Q: The target is Spindle assembly abnormal protein 6 homolog, with this sequence: GPMSQVLFHQLVPLQVKCKDCEERRVSIRMSIELQSVSNPVHRKDLVIRLTDDTDPFFLYNLVISEEDFQSLKFQQGLLVDFLAFPQKFIDLLQQCTQEHAKEIPRFLLQLVSPAAILDNSPAFLNVVETNPEKHLTHLSLKLLPGNDVEIKKF

The starting minibinder is: MKTREEKIQEAKERIRDALENELIFSVSSMIPRFIFKDEDADEETVEIYLEALQELLRELSDSDDEFYYEALPEVAKKAFREFRQ

A model of the two together, with the target as the first chain:
């Protein structure tokens, strides 16, 4: 059977922040897949990708094995198991999308880079809850920039 | 006056309601949010919510990850300190 199952493939509103640049809001293609890998052993990997339909050089990705997920779960105090995590994340993404149209959104999806130029630097995809006085980060995923082979695929 | 056990059971129900009705699934943001809403931020309240969360996780988990349960209070305390900043 197929080595991947697409769980989510939609445009999401994303607030992009980088060092010494103006904050901007863009519509970015989010892809979430569950890949079955059989070499060297059978395992499932969660693959998250960000692409820009108007910029073929924009690619960020994260691959989360079950082992990686245990580290993430510990670091961020996640309350769900690996198999339940993708749907919970998708539910958050849909909430961020619904909130985007509001004058004061309750949930925002951010991509934050410590570098002024987005080339070989990791970026952090954050789900942030806001109110006028405080920002609460609920989830932070470290994404790596793509390479030439991955860019050509998109 | 409520006993400690009664406070723990109340906290479990509040956490369970949030997990079912809100799209928030991490400890790092839930504990400060509940404590902030109650306007009670003392250490006893934090420990009560941590214990309630641990009991709820044991009830909901198919996995008996002892390392995760032992480390969970520290992750939550770190989130609480960061939230206060």
């Amino acid at each position: 059977g197929p080595m991947s199952q697409v769980l989510f493939h939609q445009l999401v509103p994303l607030q992009v922040k980088c060092k010494d640049c103006e904050e901007r809001r863009v519509s970015i293609r989010m892809s979430i897949e569950l890949q079955s890998v059989s070499n060297p052993v059978h395992r499932k990997d969660l693959v998250i990708r960000l692409t820009d339909d108007t910029d073929p050089f924009f690619l960020y990705n994260l691959v989360i094995s079950e082992e990686d997920f245990q580290s993430l779960k510990f670091q961020q105090g996640l309350l769900v198991d690996f198999l339940a995590f993708p749907q919970k994340f998708i539910d958050l993404l849909q909430q961020c999308t619904q909130e985007h149209a509001k004058e004061i959104p309750r949930f925002l999806l951010q991509l934050v880079s410590p570098a002024a130029i987005l080339d070989n630097s990791p970026a952090f995809l954050n789900v942030v809850e806001t109110n006028p006085e405080k920002h609460l980060t609920h989830l932070s995923l470290k994404l790596l920039p793509g390479n030439d082979v991955e860019i050509k695929k998109f | 006056m409520k006993t400690r056990e009664e406070k723990i059971q109340e906290a479990k129900e509040r956490i369970r309601d949030a997990l079912e009705n809100e799209l928030i699934f991490s400890v790092s943001s839930m504990i400060p949010r509940f404590i902030f809403k109650d306007e009670d931020a003392d250490e006893e309240t934090v420990e009560i919510y941590l214990e309630a969360l641990q009991e709820l996780l044991r009830e909901l988990s198919d996995s008996d990850d002892e390392f995760y349960y032992e480390a969970l209070p520290e992750v939550a305390k770190k989130a609480f300190r960061e939230f206060r900043q």

A: All structures and binding outcomes here are computer predictions, not measurements.

Q: Is the binder replacement Ser61→Tyr likely to strengthen binding?

A: Yes, likely. This loop serine has no steady contact, whereas the longer tyrosine reaches target Asp81, which may explain the gain. Binder Asp65 also forms a salt bridge with target Lys73, though binder Tyr68 loses its contacts with target Phe74 and Leu78. This design becomes the running best.

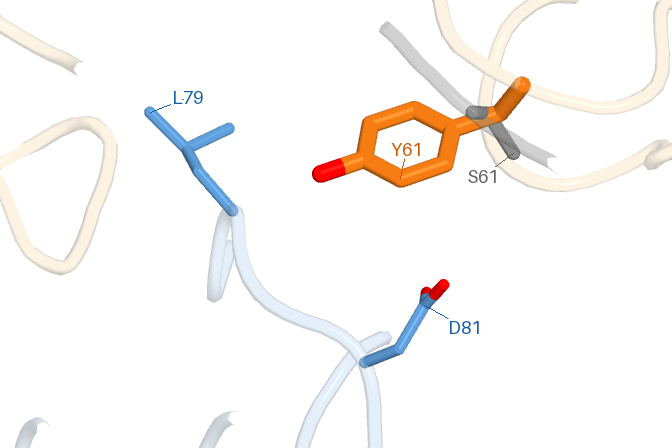
Ser61→Tyr beside target Leu79 and Asp81, with the old side chain gray, the new one orange and target residues blue. In every panel, a dashed line is a polar contact in that particular model; the text counts only contacts that most of the models share.

Q: Do Ser28→Ala, Ala71→Met and Gln85→Met undermine what the running best does well?

A: Yes, severely, by prediction. In the running best, Ser28 in helix 2 grazes target Leu136 and Thr137, Ala71 in helix 4 sits against target Phe74, and the terminal Gln85 brushes target Lys134. The variant has no reliable pose, and no single replacement can be blamed.

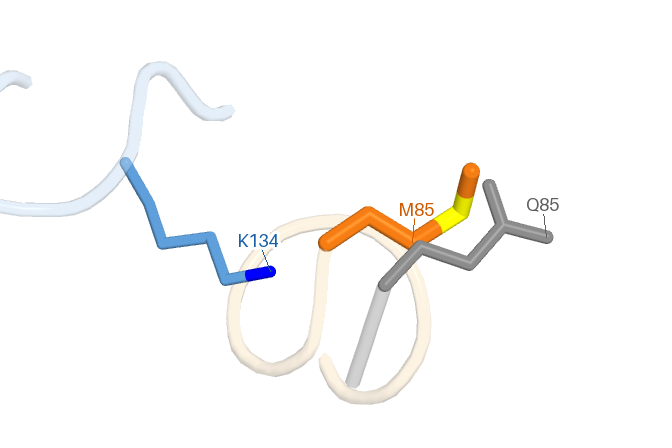
Gln85→Met near target Lys134, with the variant overlaid on the earlier pose.

Q: Can you tell me whether Leu57→Gln damages the interface?

A: Yes, binding likely suffers. Leucine in helix 3 rests against target Leu79, while glutamine makes no lasting contact. A polar amide is probably a poor partner for that greasy side chain. Binder Asp65 also loses its salt bridge.

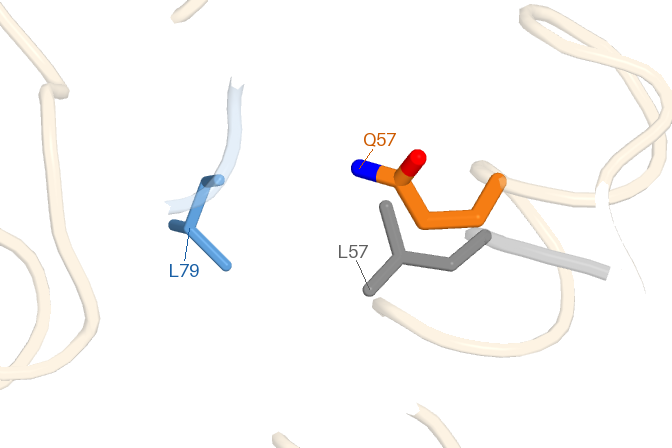
Leu57→Gln beside target Leu79.

Q: How does Tyr68→Glu look for binding?

A: Poor; predicted binding deteriorates. The helix 4 tyrosine lies against target Lys73 and hydrogen-bonds to it. Glutamate touches target Phe74 instead of pairing with the lysine, and the binder's Asp65 salt bridge disappears. Losing these links to Lys73 may be the cost.

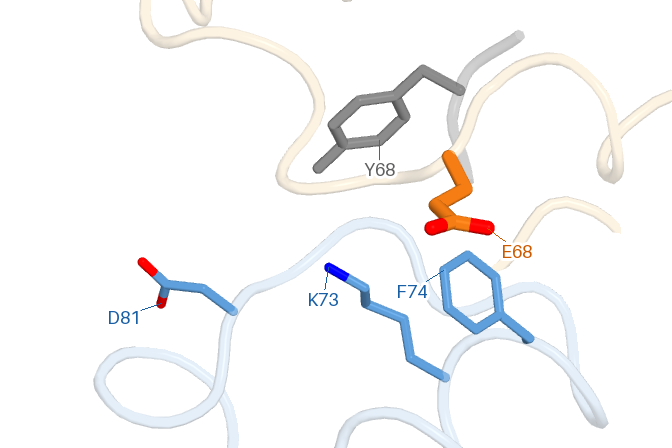
Tyr68→Glu with target Lys73, Phe74 and Asp81.

Q: What happens when the binder carries Phe25→Leu, Met30→Val and Phe36→Trp?

A: Binding probably stays level. In the loop before helix 2, Phe25 nestles among target Leu78, Phe85, Lys88 and Leu139. Leucine keeps the backbone hydrogen bond to target Leu79 and trades Leu78 for Val80 and Leu92. In helix 2, Val30 only grazes Leu79, which methionine lay against, while Trp36 newly reaches target Asn131, Lys134 and Leu136. Gains and losses may cancel, and none of these replacements is kept.

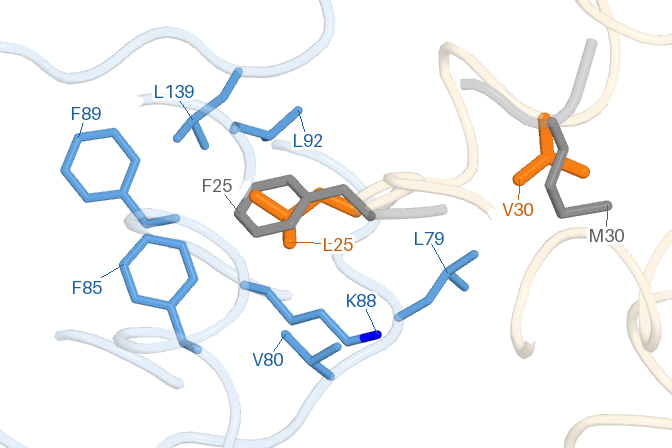
Phe25→Leu and Met30→Val among target Leu79, Val80, Phe85, Lys88 and Leu92.

Q: Is the design with Leu19→Val, Phe25→Asn and Glu82→Met an improvement or a regression?

A: A large predicted regression, with no dependable pose. Leu19 in helix 1 only brushes target Lys88, and Glu82 in helix 4 has no steady contact. Putting polar asparagine into the largely hydrophobic pocket around Phe25 is the natural suspect, though it is not tested alone.

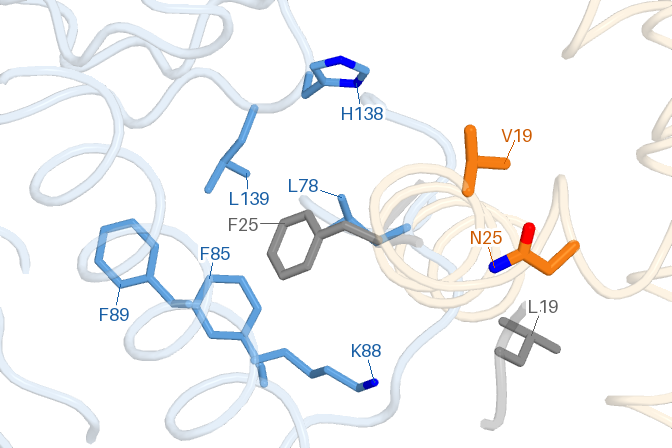
Phe25→Asn and Leu19→Val, overlaid on the earlier pose, near target Leu78, Phe85 and Lys88.

Q: Is Gln85→Phe likely to strengthen binding?

A: No, it probably weakens it greatly, and no convincing pose emerges. The binder's last residue merely skims target Lys134, so the contacts do not explain so large an effect.

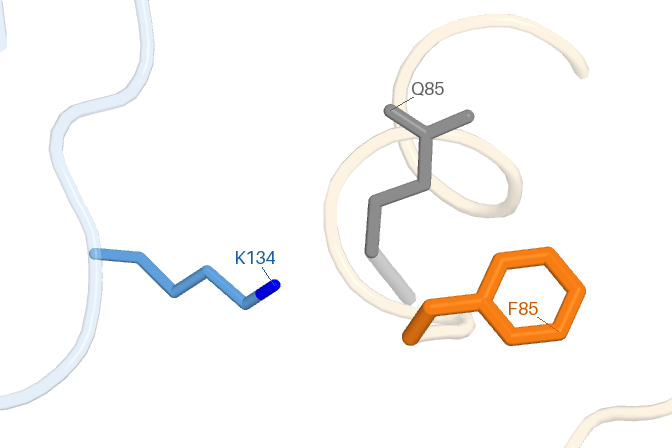
Gln85→Phe near target Lys134, overlaid on the earlier pose.

Q: Does Ser26→Asn undermine the running best?

A: No, it is predicted to keep pace. The loop serine touches target Leu78 and hydrogen-bonds to the backbone of target His138. Asparagine does both, leans on His138 and adds a hydrogen bond to the backbone of target Thr137. The extra contacts bring no evident gain, so serine stays.

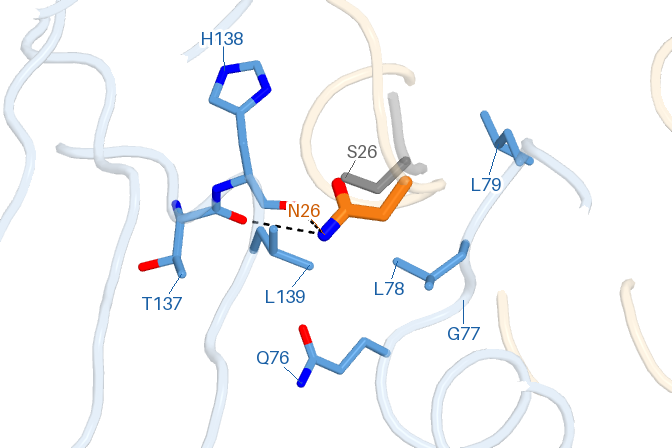
Ser26→Asn with target Leu78, Thr137 and His138.

Q: Would Val27→Ala damage the interface?

A: Yes, binding likely suffers. Both residues, early in helix 2, form a backbone hydrogen bond with target Gly77, but only valine also presses against it. Glycine has no side chain, so the binder probably has to supply the bulk for a close fit.

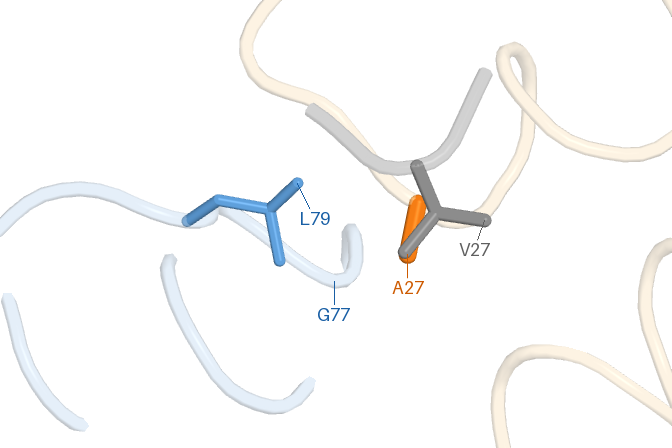
Val27→Ala beside target Gly77 and Leu79.

Q: How does Phe25→Ile look?

A: Promising: predicted binding improves. Isoleucine keeps the backbone bond to target Leu79 and the contacts with Phe85 and Lys88, while exchanging target Leu78 and Leu139 for Leu92 and His138. Its compact, branched shape may fit this pocket better than a flat ring. It joins Tyr61 in the running best.

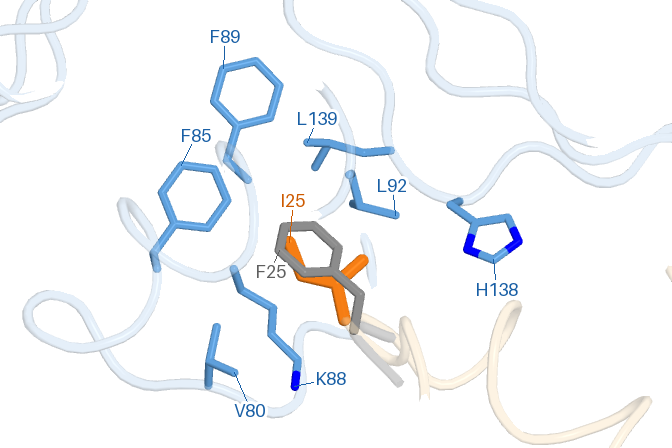
Phe25→Ile among target Phe85, Lys88, Leu92, His138 and Leu139.

Q: What happens to binding with Asp65→Leu?

A: It probably deteriorates. The helix 4 aspartate forms a salt bridge with target Lys73. Uncharged leucine cannot, and finds no other steady partner, so the lost charge pair is the likely cause.

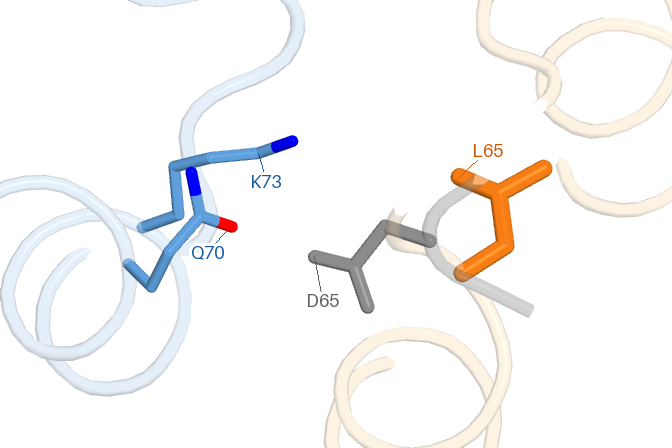
Asp65→Leu near target Gln70 and Lys73.

Q: Is the design with Tyr68→Val, Arg84→Met and Gln85→Asn an improvement or a regression?

A: A steep regression in the prediction, leaving no reliable pose. In the running best, Tyr68 lies against target Lys73, Arg84 at the end of helix 4 grazes target Lys134, and the Gln85 backbone hydrogen-bonds to that lysine. Positions 68 and 85 have each proved sensitive alone, so either could contribute.

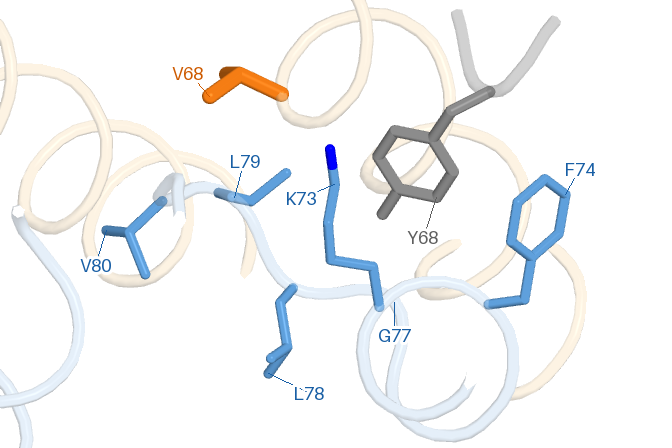
Tyr68→Val, overlaid on the earlier pose, near target Lys73 and Phe74.

Q: Are Leu23→Ser, Ile24→Leu and Asp65→Thr likely to strengthen binding?

A: No, they probably weaken it sharply, and the binder finds no trustworthy pose. Loop residue Leu23 covers target Asp91, Leu92, Gln95 and Phe107, while neighboring Ile24 only skims target Leu79 and Lys88. Serine offers little nonpolar surface and threonine lacks the charge to pair with target Lys73, so both are plausible causes.

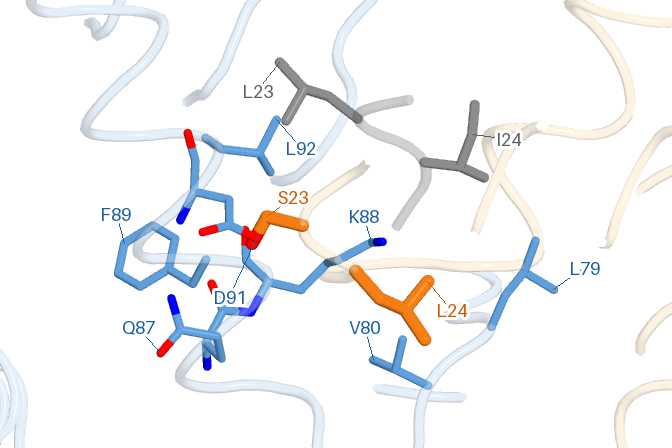
Leu23→Ser and Ile24→Leu, overlaid on the earlier pose, near target Lys88, Asp91 and Leu92.

Q: Do Leu19→Glu, Ile25→Ala and Arg84→Leu undermine the running best?

A: Yes, they are predicted to undermine it badly, with no credible pose remaining. Leu19 contributes a backbone hydrogen bond to target Lys88, Arg84 grazes target Lys134, and Ile25 fills the pocket by target Phe85 and Leu92. Alanine would leave much of that pocket empty, though its share of the loss is unknown.

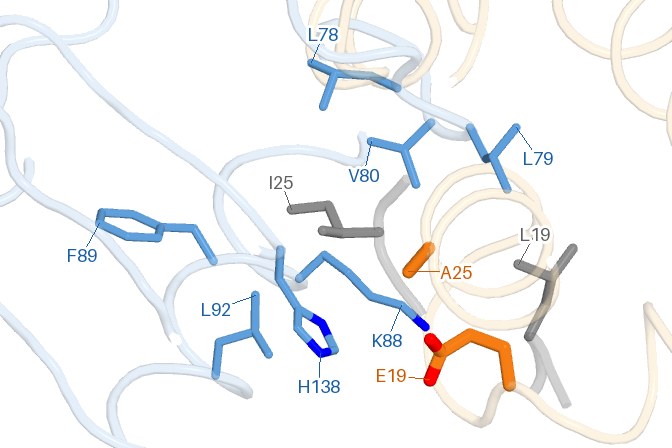
Ile25→Ala and Leu19→Glu, overlaid on the earlier pose, near target Leu79, Lys88 and Leu92.

Q: Can you tell me whether Ser26→Asn, Ser29→Val and Met30→Leu damage the interface?

A: No, they likely benefit binding greatly. Asn26 keeps serine's contact with target Leu78 and its bond to the His138 backbone, and also rests against that histidine. In helix 2, Ser29 touches only His138, while valine spans it and target Leu136, plausibly adding useful hydrophobic contact. Leu30 has less contact with target Leu79 than methionine had. Asn26 alone was neutral earlier, which suggests the gain needs at least one of the other two. All three enter the running best.

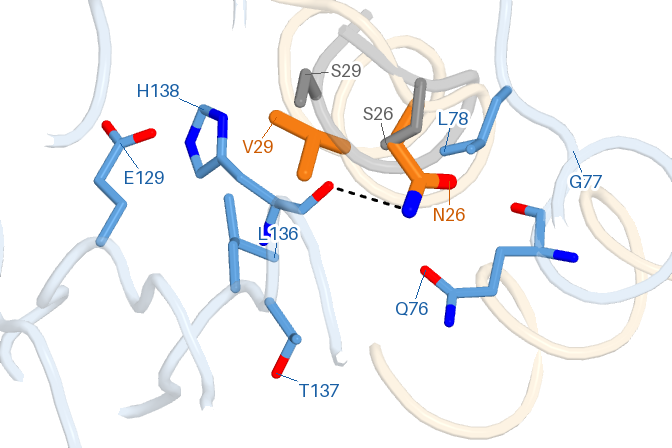
Ser26→Asn and Ser29→Val with target Leu78, Leu136, Thr137 and His138.

Q: How do Ser28→Glu, Asp38→His and Tyr68→Phe look?

A: Very poor; predicted binding falls steeply. Ser28 brushes target Gln76 and Leu136, and glutamate makes no lasting contact. Loop position 38 has none before or after, and the same now holds for position 68. Binder Pro32 loses target Leu136, and binder Phe67 and Val75 lose target Gly77, so the damage may be indirect.

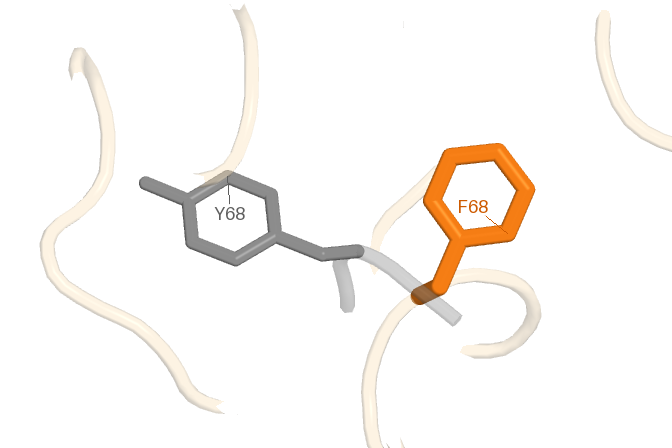
Tyr68→Phe, with the old binder overlaid on the new pose and no target residue close enough to draw.

Q: What happens when the binder carries Val27→Leu, Phe67→Glu and Tyr68→Phe?

A: Binding probably deteriorates severely, and no pose is dependable. Val27 fits against target Gly77, Phe67 in helix 4 covers target Lys73, Phe74 and Gly77, and Tyr68 has no steady contact. Swapping the broad Phe67 ring for a charge could be costly, as could crowding Gly77 with leucine, but the effects cannot be separated.

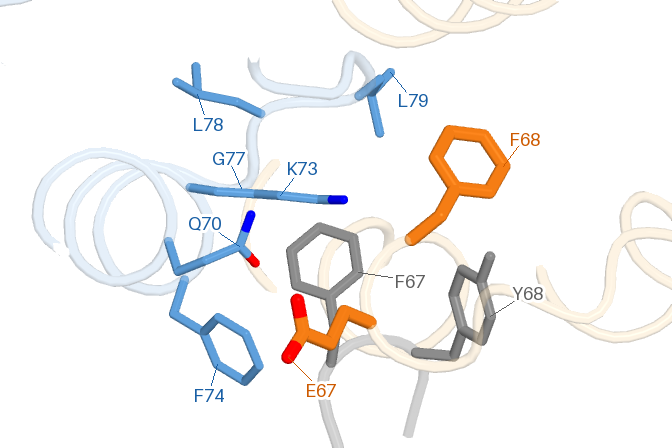
Phe67→Glu and Tyr68→Phe, overlaid on the earlier pose, near target Lys73, Phe74 and Gly77.

Q: Is Pro32→Ala an improvement or a regression?

A: A large predicted regression. Both residues touch target Leu136, so that contact does not explain it. Proline may shape helix 2 and position the preceding loop, where contacts are rearranged: binder Leu23 loses its backbone bond to target His138, and binder Ile25 leaves target Val80.

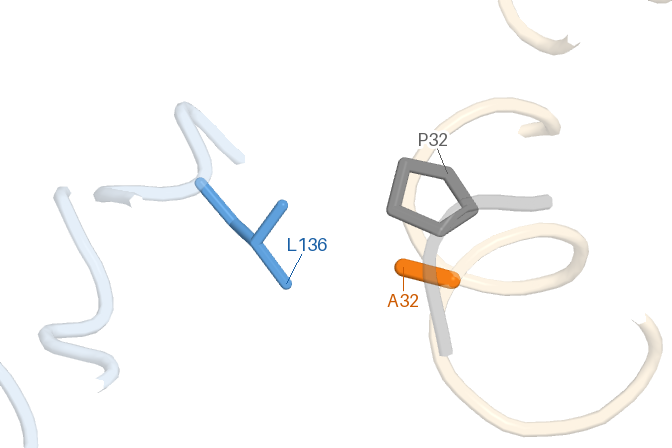
Pro32→Ala beside target Leu136.

Q: Which design is best overall?

A: The one carrying Phe25→Ile, Ser26→Asn, Ser29→Val, Met30→Leu and Ser61→Tyr. It is predicted to bind far better than the start, with a confidently modelled interface.

Its sequence is: MKTREEKIQEAKERIRDALENELIINVSVLIPRFIFKDEDADEETVEIYLEALQELLRELYDSDDEFYYEALPEVAKKAFREFRQ

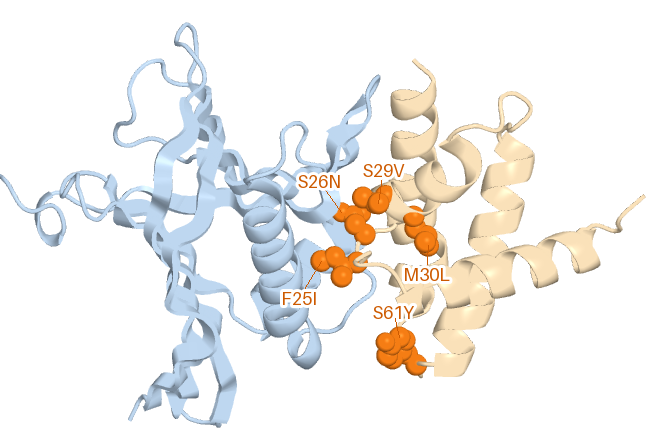
The whole final complex, with the target pale blue, the binder pale orange and side chains that differ from the start as orange spheres.

Q: What does this target want from a binder?

A: The predictions favor a hydrophobic loop secured by backbone hydrogen bonds. Binder Leu23 covers target Asp91, Leu92 and Gln95, while Ile25 sits among target Val80, Phe85, Lys88 and Leu92 and bonds to the Leu79 backbone. Position 26 suits serine or asparagine, bonding to the target's His138 backbone. In helix 2, the favored arrangement has Val27 against target Gly77, Val29 and Pro32 against target Leu136, and Arg33 paired with target Glu129.

Further along, binder Leu53 meets target Leu79, Phe67 and Ala71 meet target Phe74, and Phe83 meets target Lys134 and Leu136. Tyr61, Leu57, Asp65 and Tyr68 each do better than the alternative tested alone, although none holds a steady contact in the final model.

The predictions argue against shrinking Val27, making position 57 polar, removing the charge at 65, or replacing Pro32, Tyr68 or Gln85. Small or polar residues at 23 and 25 also look risky, though that evidence comes only from combined replacements.